# Nanobody substitutions against a Mesorhizobium nucleotidyltransferase domain-containing protein

The target was a nucleotidyltransferase domain-containing protein from Mesorhizobium sp.

Target sequence: MKSRSLLQAAGVFEMIFACRVAGICSDWYVFGSVARGAQLPSDIDILCIVQKPGDVSAVYRASEVHLLRAPIHLRILSVENEASLNFIKRCSAVPLL

Starting nanobody (both chains numbered sequentially): QVQLQESGGGLVQAGGSLRLSCAASGTIFSLSSMGWYRQAPGKERELVAGISTSGITYYADSVKSRFTISRDNAKNTVYLQMNSLKPEDTAVYYCAAYLRGGDSTRYWGQGTQVTVSS

In silico complex, binder last:
């Protein structure tokens, strides 16, 4: 709840929207200190899971200008990479939408 | 390492125009998203306009339609055209480069003062 206001102010939801307008099938999560409720984080850790491995660079392209708004650390994995790494569970990532 | 140098600031009457330039040294300019930020006294630095490596732009709501960001990769330069200036646009304007790579690495210029008098 409190993290949602921080993420909105940082432009995270506008970034997600830009990727969806670009037609990228993706799932989005927050992790790190913001996921644990930090109010004054030094950065904002965001995870994007894409269905197609080829969409990793497309996410970077669509998100690129939005990353200028705040100190967002964006990690992008394919579904296949996530299945191998289990990043969501290991980092206690919280779904955003 | 990237060095950024802003120019074009100054004093202008409300309703006037200024064009800011930011010259970058080094070869990584074409690989960087570029942004113009501003900071008024006692306020936090805010992104005013951004431009991606492919030319996709972003503008803060407060400057939309009045400001235009552009880049010239041949000259390693990013510009901010500021029209219909208002006293609330008074701030130090900073150019920044963001290099894609997973880390939130930003390179900052030293800033140029813009003062809009009523």
């Amino acid at each position: 709840m409190k993290s949602r206001s921080l993420l909105q102010a940082a432009g995270v939801f506008e970034m997600i929207f830009a990727c969806r307008v670009a037609g990228i099938c993706s799932d989005w999560y927050v992790f790190g200190s913001v996921a644990r409720g930090a109010q004054l984080p030094s950065d904002i850790d965001i995870l994007c899971i894409v269905q197609k491995p080829g969409d990793v660079s497309a996410v970077y392209r669509a998100s690129e200008v939005h990353l200028l708004r705040a100190p967002i650390h964006l990690r992008i994995l394919s579904v296949e990479n996530e299945a191998s790494l289990n990043f969501i569970k290991r980092c206690s990532a919280v779904p955003l939408l | 390492q990237v060095q950024l140098q802003e120019s074009g600031g100054g004093l202008v009457q409300a309703g006037g125009s200024l064009r800011l330039s930011c010259a970058a040294s080094g070869t990584i300019f074409s690989l960087s998203s570029m942004g113009w930020y501003r900071q008024a006294p006692g306020k936090e630095r805010e992104l005013v306009a951004g431009i991606s490596t492919s030319g996709i732009t972003y503008y803060a709501d407060s400057v939309k339609s009045r400001f235009t960001i552009s880049r010239d990769n041949a000259k390693n330069t990013v510009y901010l055209q500021m029209n219909s200036l208002k006293p609330e646009d008074t701030a130090v304007y900073y150019c920044a480069a963001y290099l894609r790579g997973g880390d939130s690495t930003r390179y900052w210029g030293q800033g140029t003062q813009v003062t809009v008098s009523s």

All structures and binding effects here were computed from modelled interfaces, not measured.

## CDR2 and the target helix

Round 1 changed the binder's Gly50 to Met and Tyr58 to Thr. Gly50 had grazed the target's Val65 and Leu68, while Tyr58 lay against Val65 and hydrogen-bonded to Arg69. The pair was predicted to make the binder far worse at holding the target. No reliable pose emerged, but crowding at position 50 or loss of the aromatic ring could have been responsible.

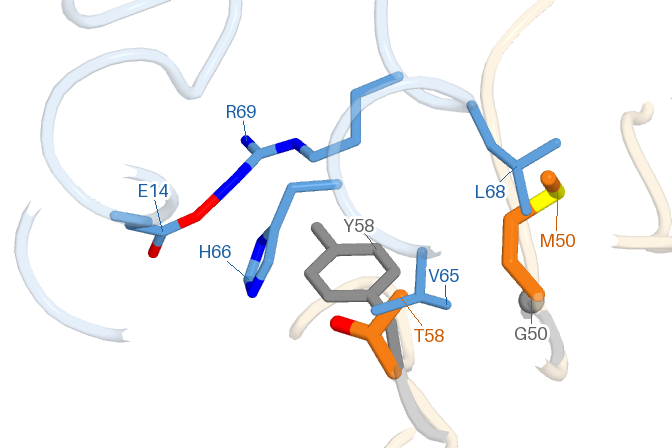
Tyr58 to Thr and Gly50 to Met on the earlier pose near target Val65, Leu68 and Arg69, with old side chains gray, new ones orange and target residues blue. These views use one predicted model apiece and draw its polar contacts as dashes; the discussion ignores those that don't recur across predictions.

Round 2 tried Thr57 to Glu, Tyr58 to Glu and Asp103 to Phe. Beside Tyr58, Thr57 had brushed the target's Val65, and CDR3's Asp103 had brushed His73. These seemed to hurt predicted binding badly. The complex could not be modelled with confidence, though two carboxylates would plausibly make poor neighbours for a valine.

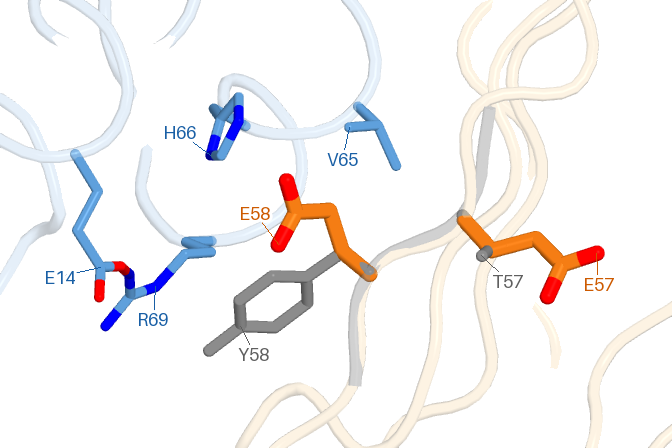
Tyr58 to Glu and Thr57 to Glu on the earlier pose, near target Val65 and Arg69.

Round 3 was more conservative: Thr53 to Ser and Tyr58 to Phe. Thr53 had touched the target's Glu64 and hydrogen-bonded to it through both backbone and side chain. The predicted interaction was weaker than that of the working design, still the starting nanobody. Only a methyl and a hydroxyl had gone, and without a dependable pose neither could be blamed.

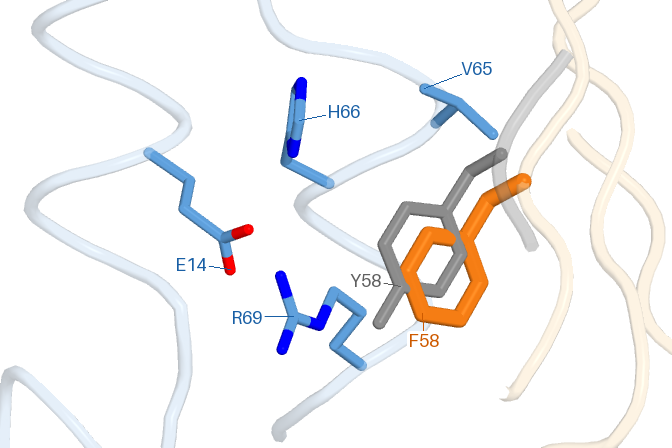
Tyr58 to Phe beside target Val65 and Arg69.

## CDR3 and the end of the helix

Round 4 changed Arg100 to Gly and Ser104 to Ala. Arg100 had rested against the target's Tyr60, and Ser104 had skimmed Ile72 and His73. The variant was expected to bind more loosely, and its placement was uncertain. Glycine may have cost the tyrosine contact and made the loop floppier.

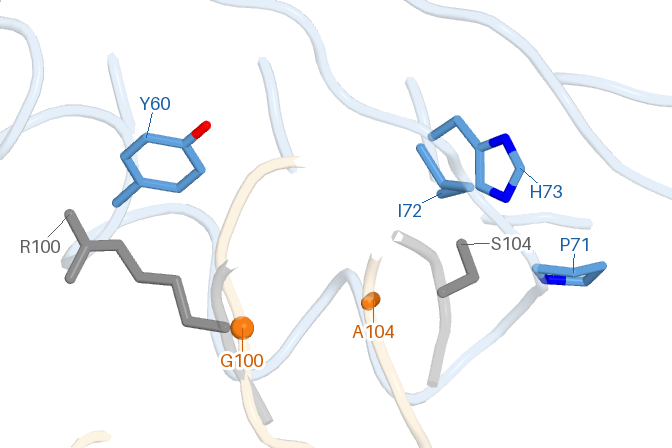
Ser104 to Ala and Arg100 to Gly, with target Tyr60, Ile72 and His73.

Round 5 combined Ser33 to Ala, Ile51 to Val and Arg106 to His. Ser33, in CDR1, had hydrogen-bonded to the target's Glu64 and touched Leu68. Ile51 had grazed Val65 and Leu68, and Arg106 had bonded to the backbone of Leu67 and Ala70. Predicted binding improved, and this became the working design.

Ala33 nestled against the target's Glu64 and Leu68, Val51 stayed marginal, and His106 touched Leu68 and bonded to its backbone. The binder's Tyr98 gained a bond to the target's Ile72 backbone and Thr105 met Pro71 and His73, although Tyr58 lost its bond to Arg69. A closer fit around the target's Leu68 may explain the gain, but no substitution could be credited alone.

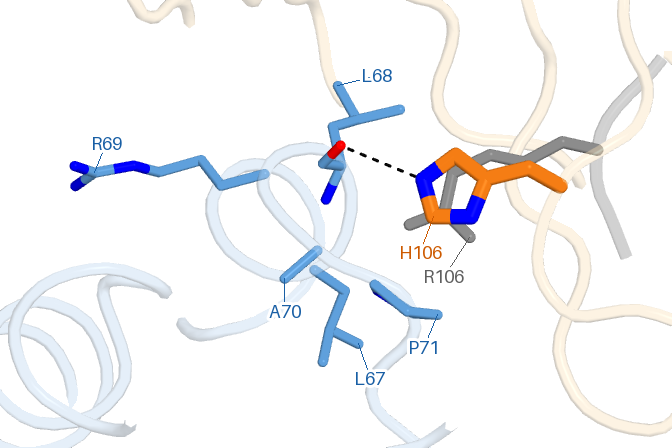
Arg106 to His beside target Leu67, Leu68 and Ala70.

Round 6 paired Tyr98 to Leu with Ser104 to Ala. Tyr98 had leaned on the target's Leu67 and bonded to the Ile72 backbone, while Ser104 now had no steady partner. According to the prediction, the binder held the target better, so both substitutions were kept.

Leu98 contacted the target's Leu67 and Leu68, and Ala104 settled against Pro71, while the binder's Thr105 let go of Pro71 and His73. Matching nonpolar surfaces probably outweighed the lost contacts. Ala104 had also been in round 4, which pointed toward Gly100 as the problem there, though the background differed.

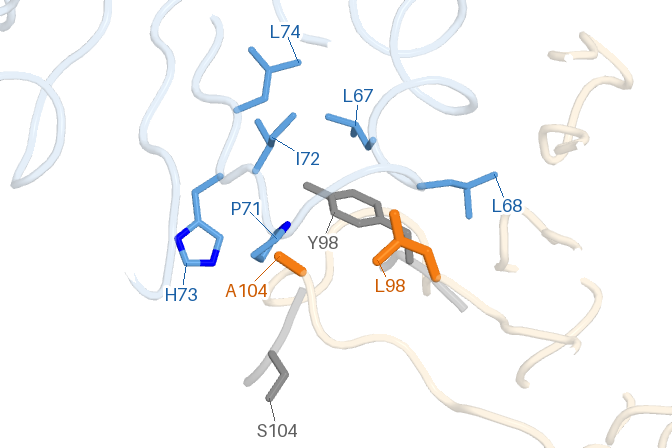
Tyr98 to Leu and Ser104 to Ala, with target Leu67, Leu68 and Pro71.

## Around the target's Glu64

Round 7 tried Val51 to Tyr, Ser52 to Ala and Arg100 to Phe. Val51 had been peripheral, Ser52 had sat against the target's Glu64, and Arg100 against Tyr60. In the model, the set seemed very harmful to binding. No credible pose resulted, so crowding by the new rings was only a guess.

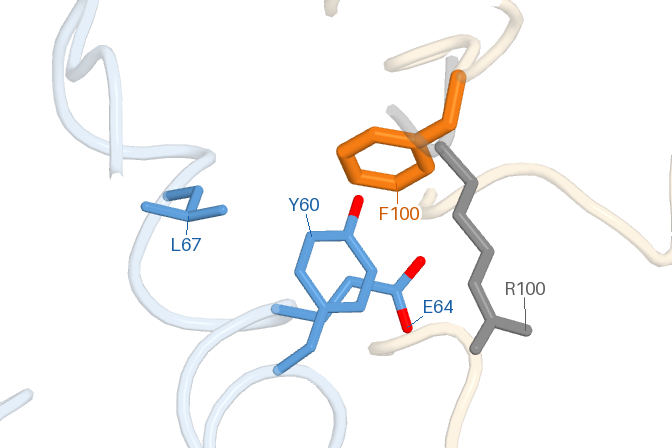
Arg100 to Phe on the earlier pose, near target Tyr60, Glu64 and Leu67.

Round 8 changed Ser52 to Lys and His106 to Met, replacing contacts with the target's Glu64 and Leu68, respectively. The computed interaction was much weaker than the working design's, with no settled pose. Lysine could complement the glutamate's charge but may have been too long, and methionine's side chain could not replace histidine as a hydrogen-bond donor.

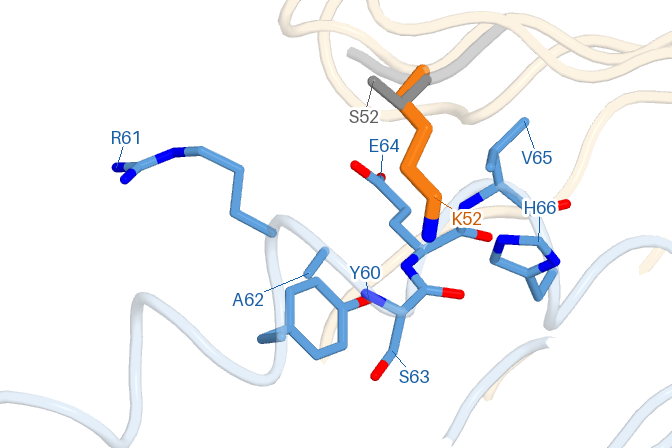
Ser52 to Lys on the earlier pose, near target Arg61, Glu64 and Val65.

Round 9 combined Val51 to Ile, Thr53 to Ser and Asp103 to Asn. Val51 had skimmed the target's Val65 and Leu68, Thr53 had gripped Glu64, and Asp103's backbone had bonded to His73. The variant was predicted to bind more loosely.

Ile51 remained marginal, and Ser53 kept the hydrogen bonds to the target's Glu64 but lost the close packing, suggesting that threonine's methyl was useful. Asn103 touched His73 without the bond, and the binder's Ala104 left Pro71, so CDR3 may have shared the blame.

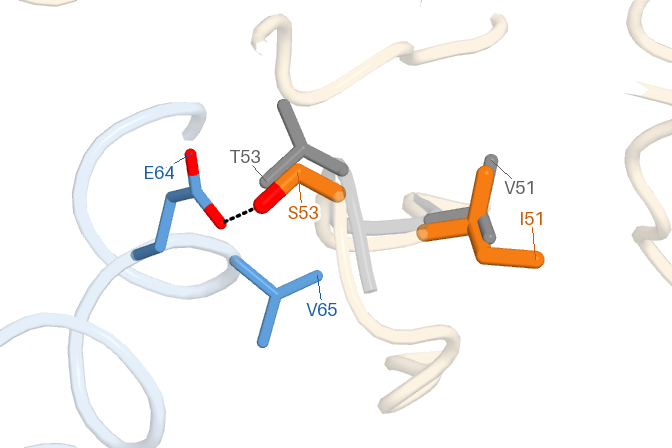
Thr53 to Ser and Val51 to Ile, with target Glu64 and Val65.

Round 10 introduced Ala33 to Lys, Ser54 to Arg and Tyr58 to Lys. Ala33 had touched the target's Glu64 and Leu68, Ser54 its Arg61, and Tyr58 its Val65. Predicted binding was severely impaired. No pose was trustworthy, but added positive charge near the target's Arg61 and Arg69 could have been repulsive.

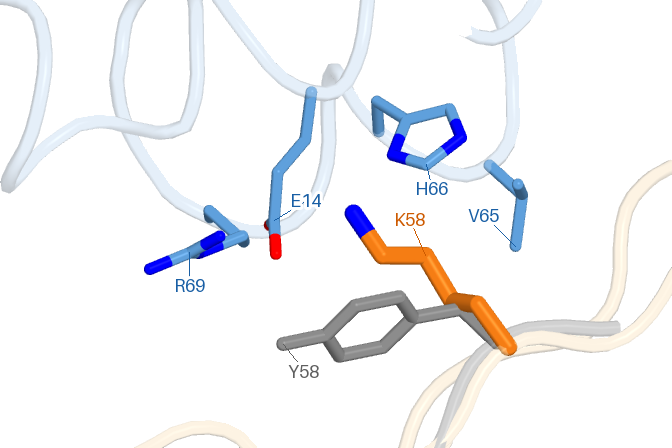
Tyr58 to Lys on the earlier pose, near target Val65 and Arg69.

## The target's Leu68 and the neighbouring strand

Round 11 made Gly35 to Leu, Thr57 to Ser and Gly101 to Lys. Gly35 had grazed the target's Leu68, Thr57 had grazed Val65, and Gly101's backbone had bonded to Tyr60. The prediction had the binder holding on far worse, without a clear pose. The glycines may have provided room or backbone flexibility that larger residues could not.

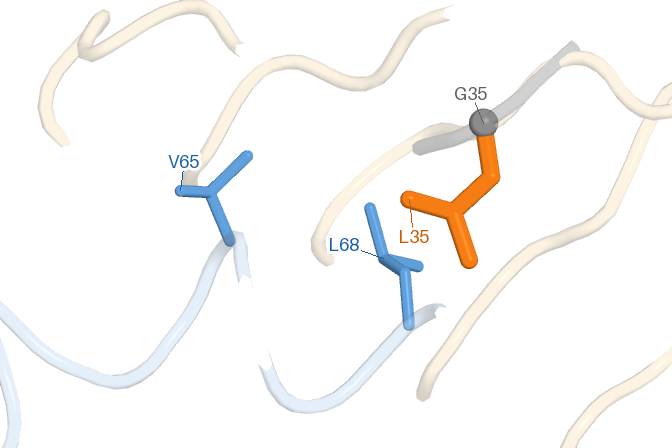
Gly35 to Leu on the earlier pose, near target Val65 and Leu68.

Round 12 changed Gly50 to Arg and Ala104 to Phe. Gly50 had lain just beside the target's Val65 and Leu68, and Ala104 against Pro71. These appeared to damage predicted binding heavily, leaving no convincing pose. As in round 1, position 50 may have lacked room for a long side chain, and the new ring could also have clashed.

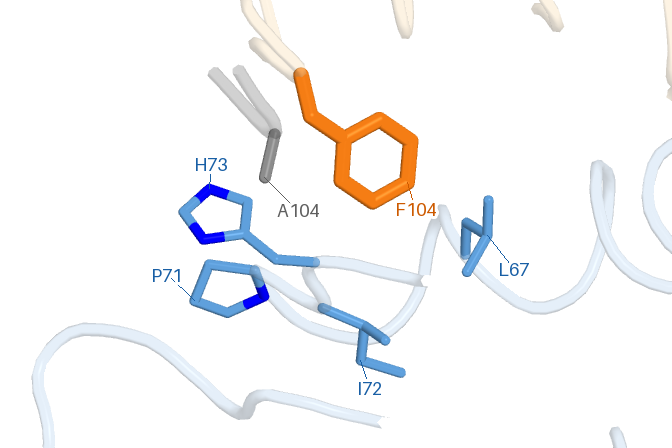
Ala104 to Phe on the earlier pose, near target Pro71, Ile72 and His73.

Round 13 tried Leu98 to Lys and Asp103 to Thr. Leu98 had pressed against the target's Leu67 and Leu68, and Asp103's backbone had bonded to His73. The modelled interaction was stronger than the working design's, and both substitutions were carried forward.

Lys98 kept contact with those leucines and hydrogen-bonded to the target backbone at Leu67, Ala70 and Ile72. Lysine probably suited the site because its hydrocarbon stem could cover nonpolar surface while its amine reached exposed carbonyls at the helix end. Thr103 made only glancing contact, but the binder's Gly102 paired backbone to backbone with the target's Leu74, and Ala104 reached Asp43. Either substitution could have helped reseat the loop.

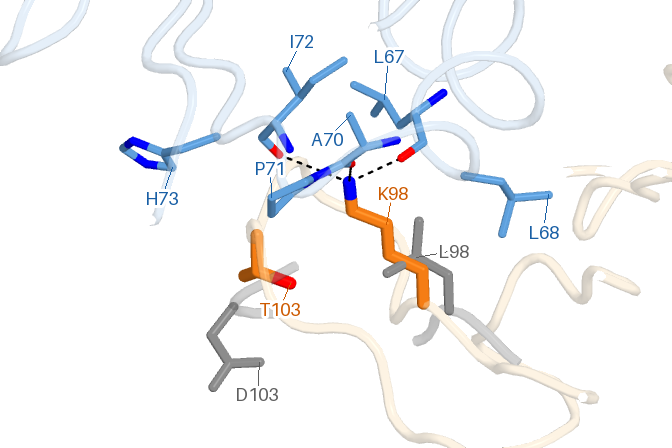
Leu98 to Lys and Asp103 to Thr, with target Leu67, Leu68, Ala70, Ile72 and His73.

## The rim and core of the interface

Round 14 changed Met34 to Tyr and Ser54 to Asp. Met34 had only brushed the target's Leu68, and Ser54 its Arg61 and Glu64. The variant was expected to bind about like the working design and was not adopted. Tyr34 stayed peripheral, while Asp54 formed a salt bridge with the target's Arg61. Such pairs at an exposed edge often do little more than repay the cost of shedding water.

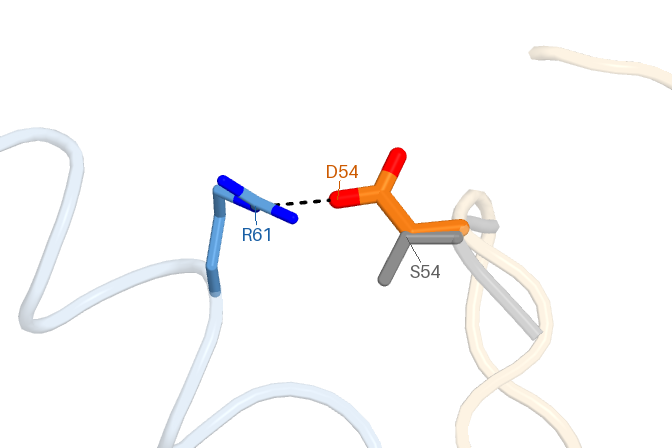
Ser54 to Asp beside target Arg61.

Round 15 paired Val51 to Phe with His106 to Met. Val51 had skimmed the target's Val65 and Leu68, while His106 had bonded to the Leu68 backbone and touched Ala70. Predicted binding was greatly impaired.

Phe51 added no real contact, and Met106 found no steady partner. The binder's Lys98 also lost its packing against the target's leucines and its bond to Ala70. Together with round 8, this suggested that His106 helped hold CDR3 in place, although Phe51 could have contributed.

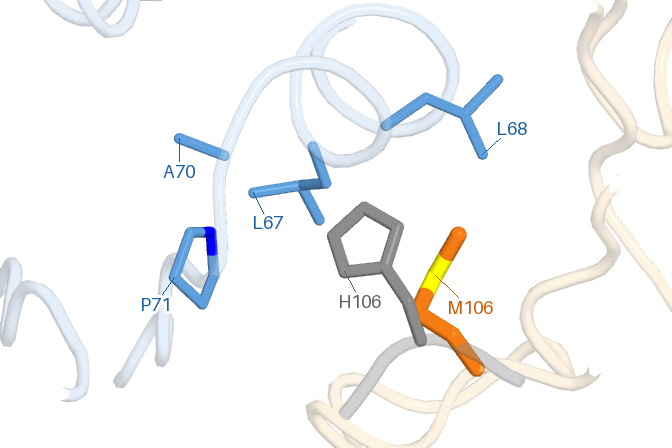
His106 to Met near target Leu68 and Ala70.

Round 16 combined Ser52 to Asn, Tyr58 to Phe and Gly101 to Asn. Ser52 had met the target's Glu64, Tyr58 its Val65, and Gly101 had lightly touched Tyr60 and Leu74. According to the prediction, the binder's hold became far worse, and no pose was reliable enough to show why. Every substitution tried at these positions had accompanied a predicted loss.

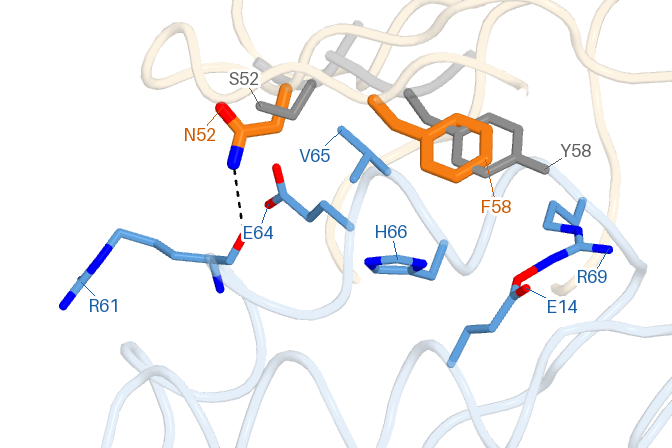
Ser52 to Asn and Tyr58 to Phe, with target Glu64, Val65 and Arg69.

Round 17 tried Val51 to Ala and Ile56 to Thr. Both had grazed the target's Val65, with Val51 also near Leu68 and Ile56 near Arg61. These seemed not to matter for predicted binding, and the working design stayed. The smaller replacements also made only faint contact, so presumably little had been at stake.

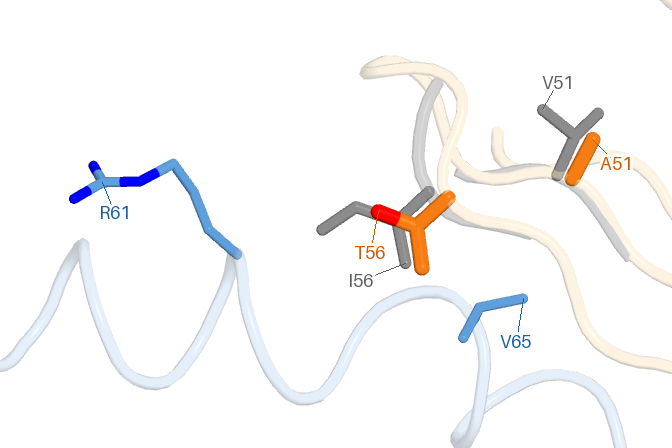
Val51 to Ala and Ile56 to Thr, near target Arg61 and Val65.

Round 18 changed Ser52 to Asp and Ala104 to Leu. Ser52 had adjoined the target's Glu64, and Ala104 had fitted against Asp43, Pro71 and His73. The computed interaction was much weaker than the working design's.

Leu104 kept the same partners. Asp52 touched the target's Val65 and bonded to its backbone, but put a negative charge beside Glu64. The binder's Tyr58 regained its bond to the target's Arg69 and Arg100 met Glu64, yet Ala33 lost Glu64 and Lys98 lost its bonds to Leu67 and Ala70. Repulsion and a displaced CDR3 probably outweighed the new contacts.

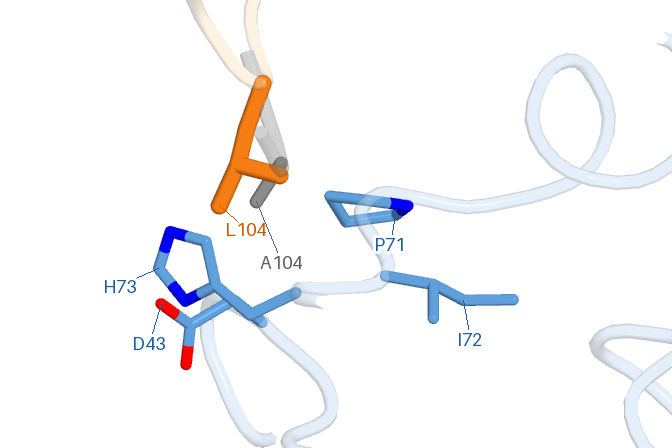
Ala104 to Leu among target Asp43, Pro71 and His73.

Round 19 altered the same sites, with Ser52 to Ala and Ala104 to Pro. The variant was predicted to bind more loosely. Ala52 touched the target's Glu64 and Val65, and Pro104 kept Asp43 and Pro71 but swapped His73 for Ile72. The binder's Gly102 lost its pairing with the target's Leu74, and Lys98 lost contact with Leu68. Proline's rigid backbone may have bent the loop out of register.

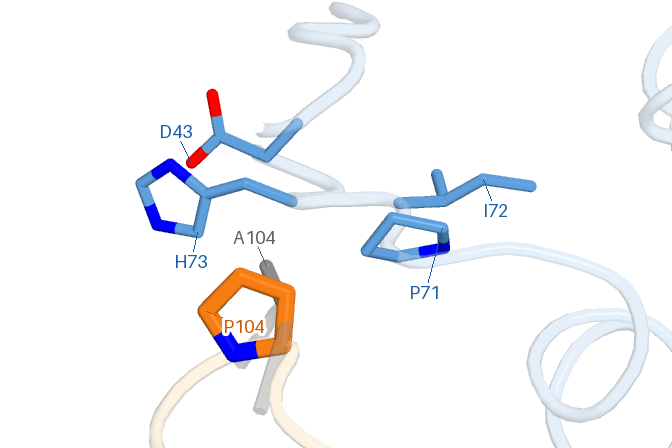
Ala104 to Pro among target Asp43, Pro71, Ile72 and His73.

## What this target wants from a binder

The best design came from round 13 and carried Ser33 to Ala, Ile51 to Val, Tyr98 to Lys, Asp103 to Thr, Ser104 to Ala and Arg106 to His. It was predicted to bind far better than the start, with moderate confidence in the modelled interface.

Final sequence: QVQLQESGGGLVQAGGSLRLSCAASGTIFSLSAMGWYRQAPGKERELVAGVSTSGITYYADSVKSRFTISRDNAKNTVYLQMNSLKPEDTAVYYCAAKLRGGTATHYWGQGTQVTVSS

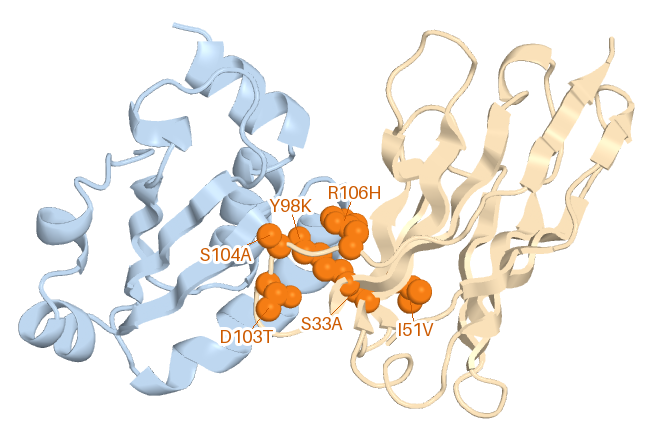
The final complex, with the target pale blue, the binder pale orange and the side chains that differ from the start as orange spheres.

The predictions favored a close fit along the target helix from Glu64 to Arg69. On the binder, that meant small residues, Ala33 and Ser52, beside the target's Glu64, with Thr53 hydrogen-bonding to it. The binder's aromatic Tyr58 covered the target's Val65, while framework residues Tyr37 and Leu47 enclosed Leu68, Tyr37 also bonding to its backbone.

Past the helix, the predictions favored hydrogen-bond donors aimed at the target's backbone, supplied by the binder's Lys98 and His106. A compact Ala104 fitted against the target's Asp43, Pro71 and His73, and Gly102 paired with the strand at Leu74.

Since substitutions always came in groups, the cautions are inferences. The predictions argued against enlarging the binder's Gly35, Gly50, Gly101 or Ala104, putting an aromatic ring at 51, or replacing Ser52, Thr53, Tyr58, Arg100 or His106. Above all, they disfavored crowding the helix or placing negative charge against the target's Glu64.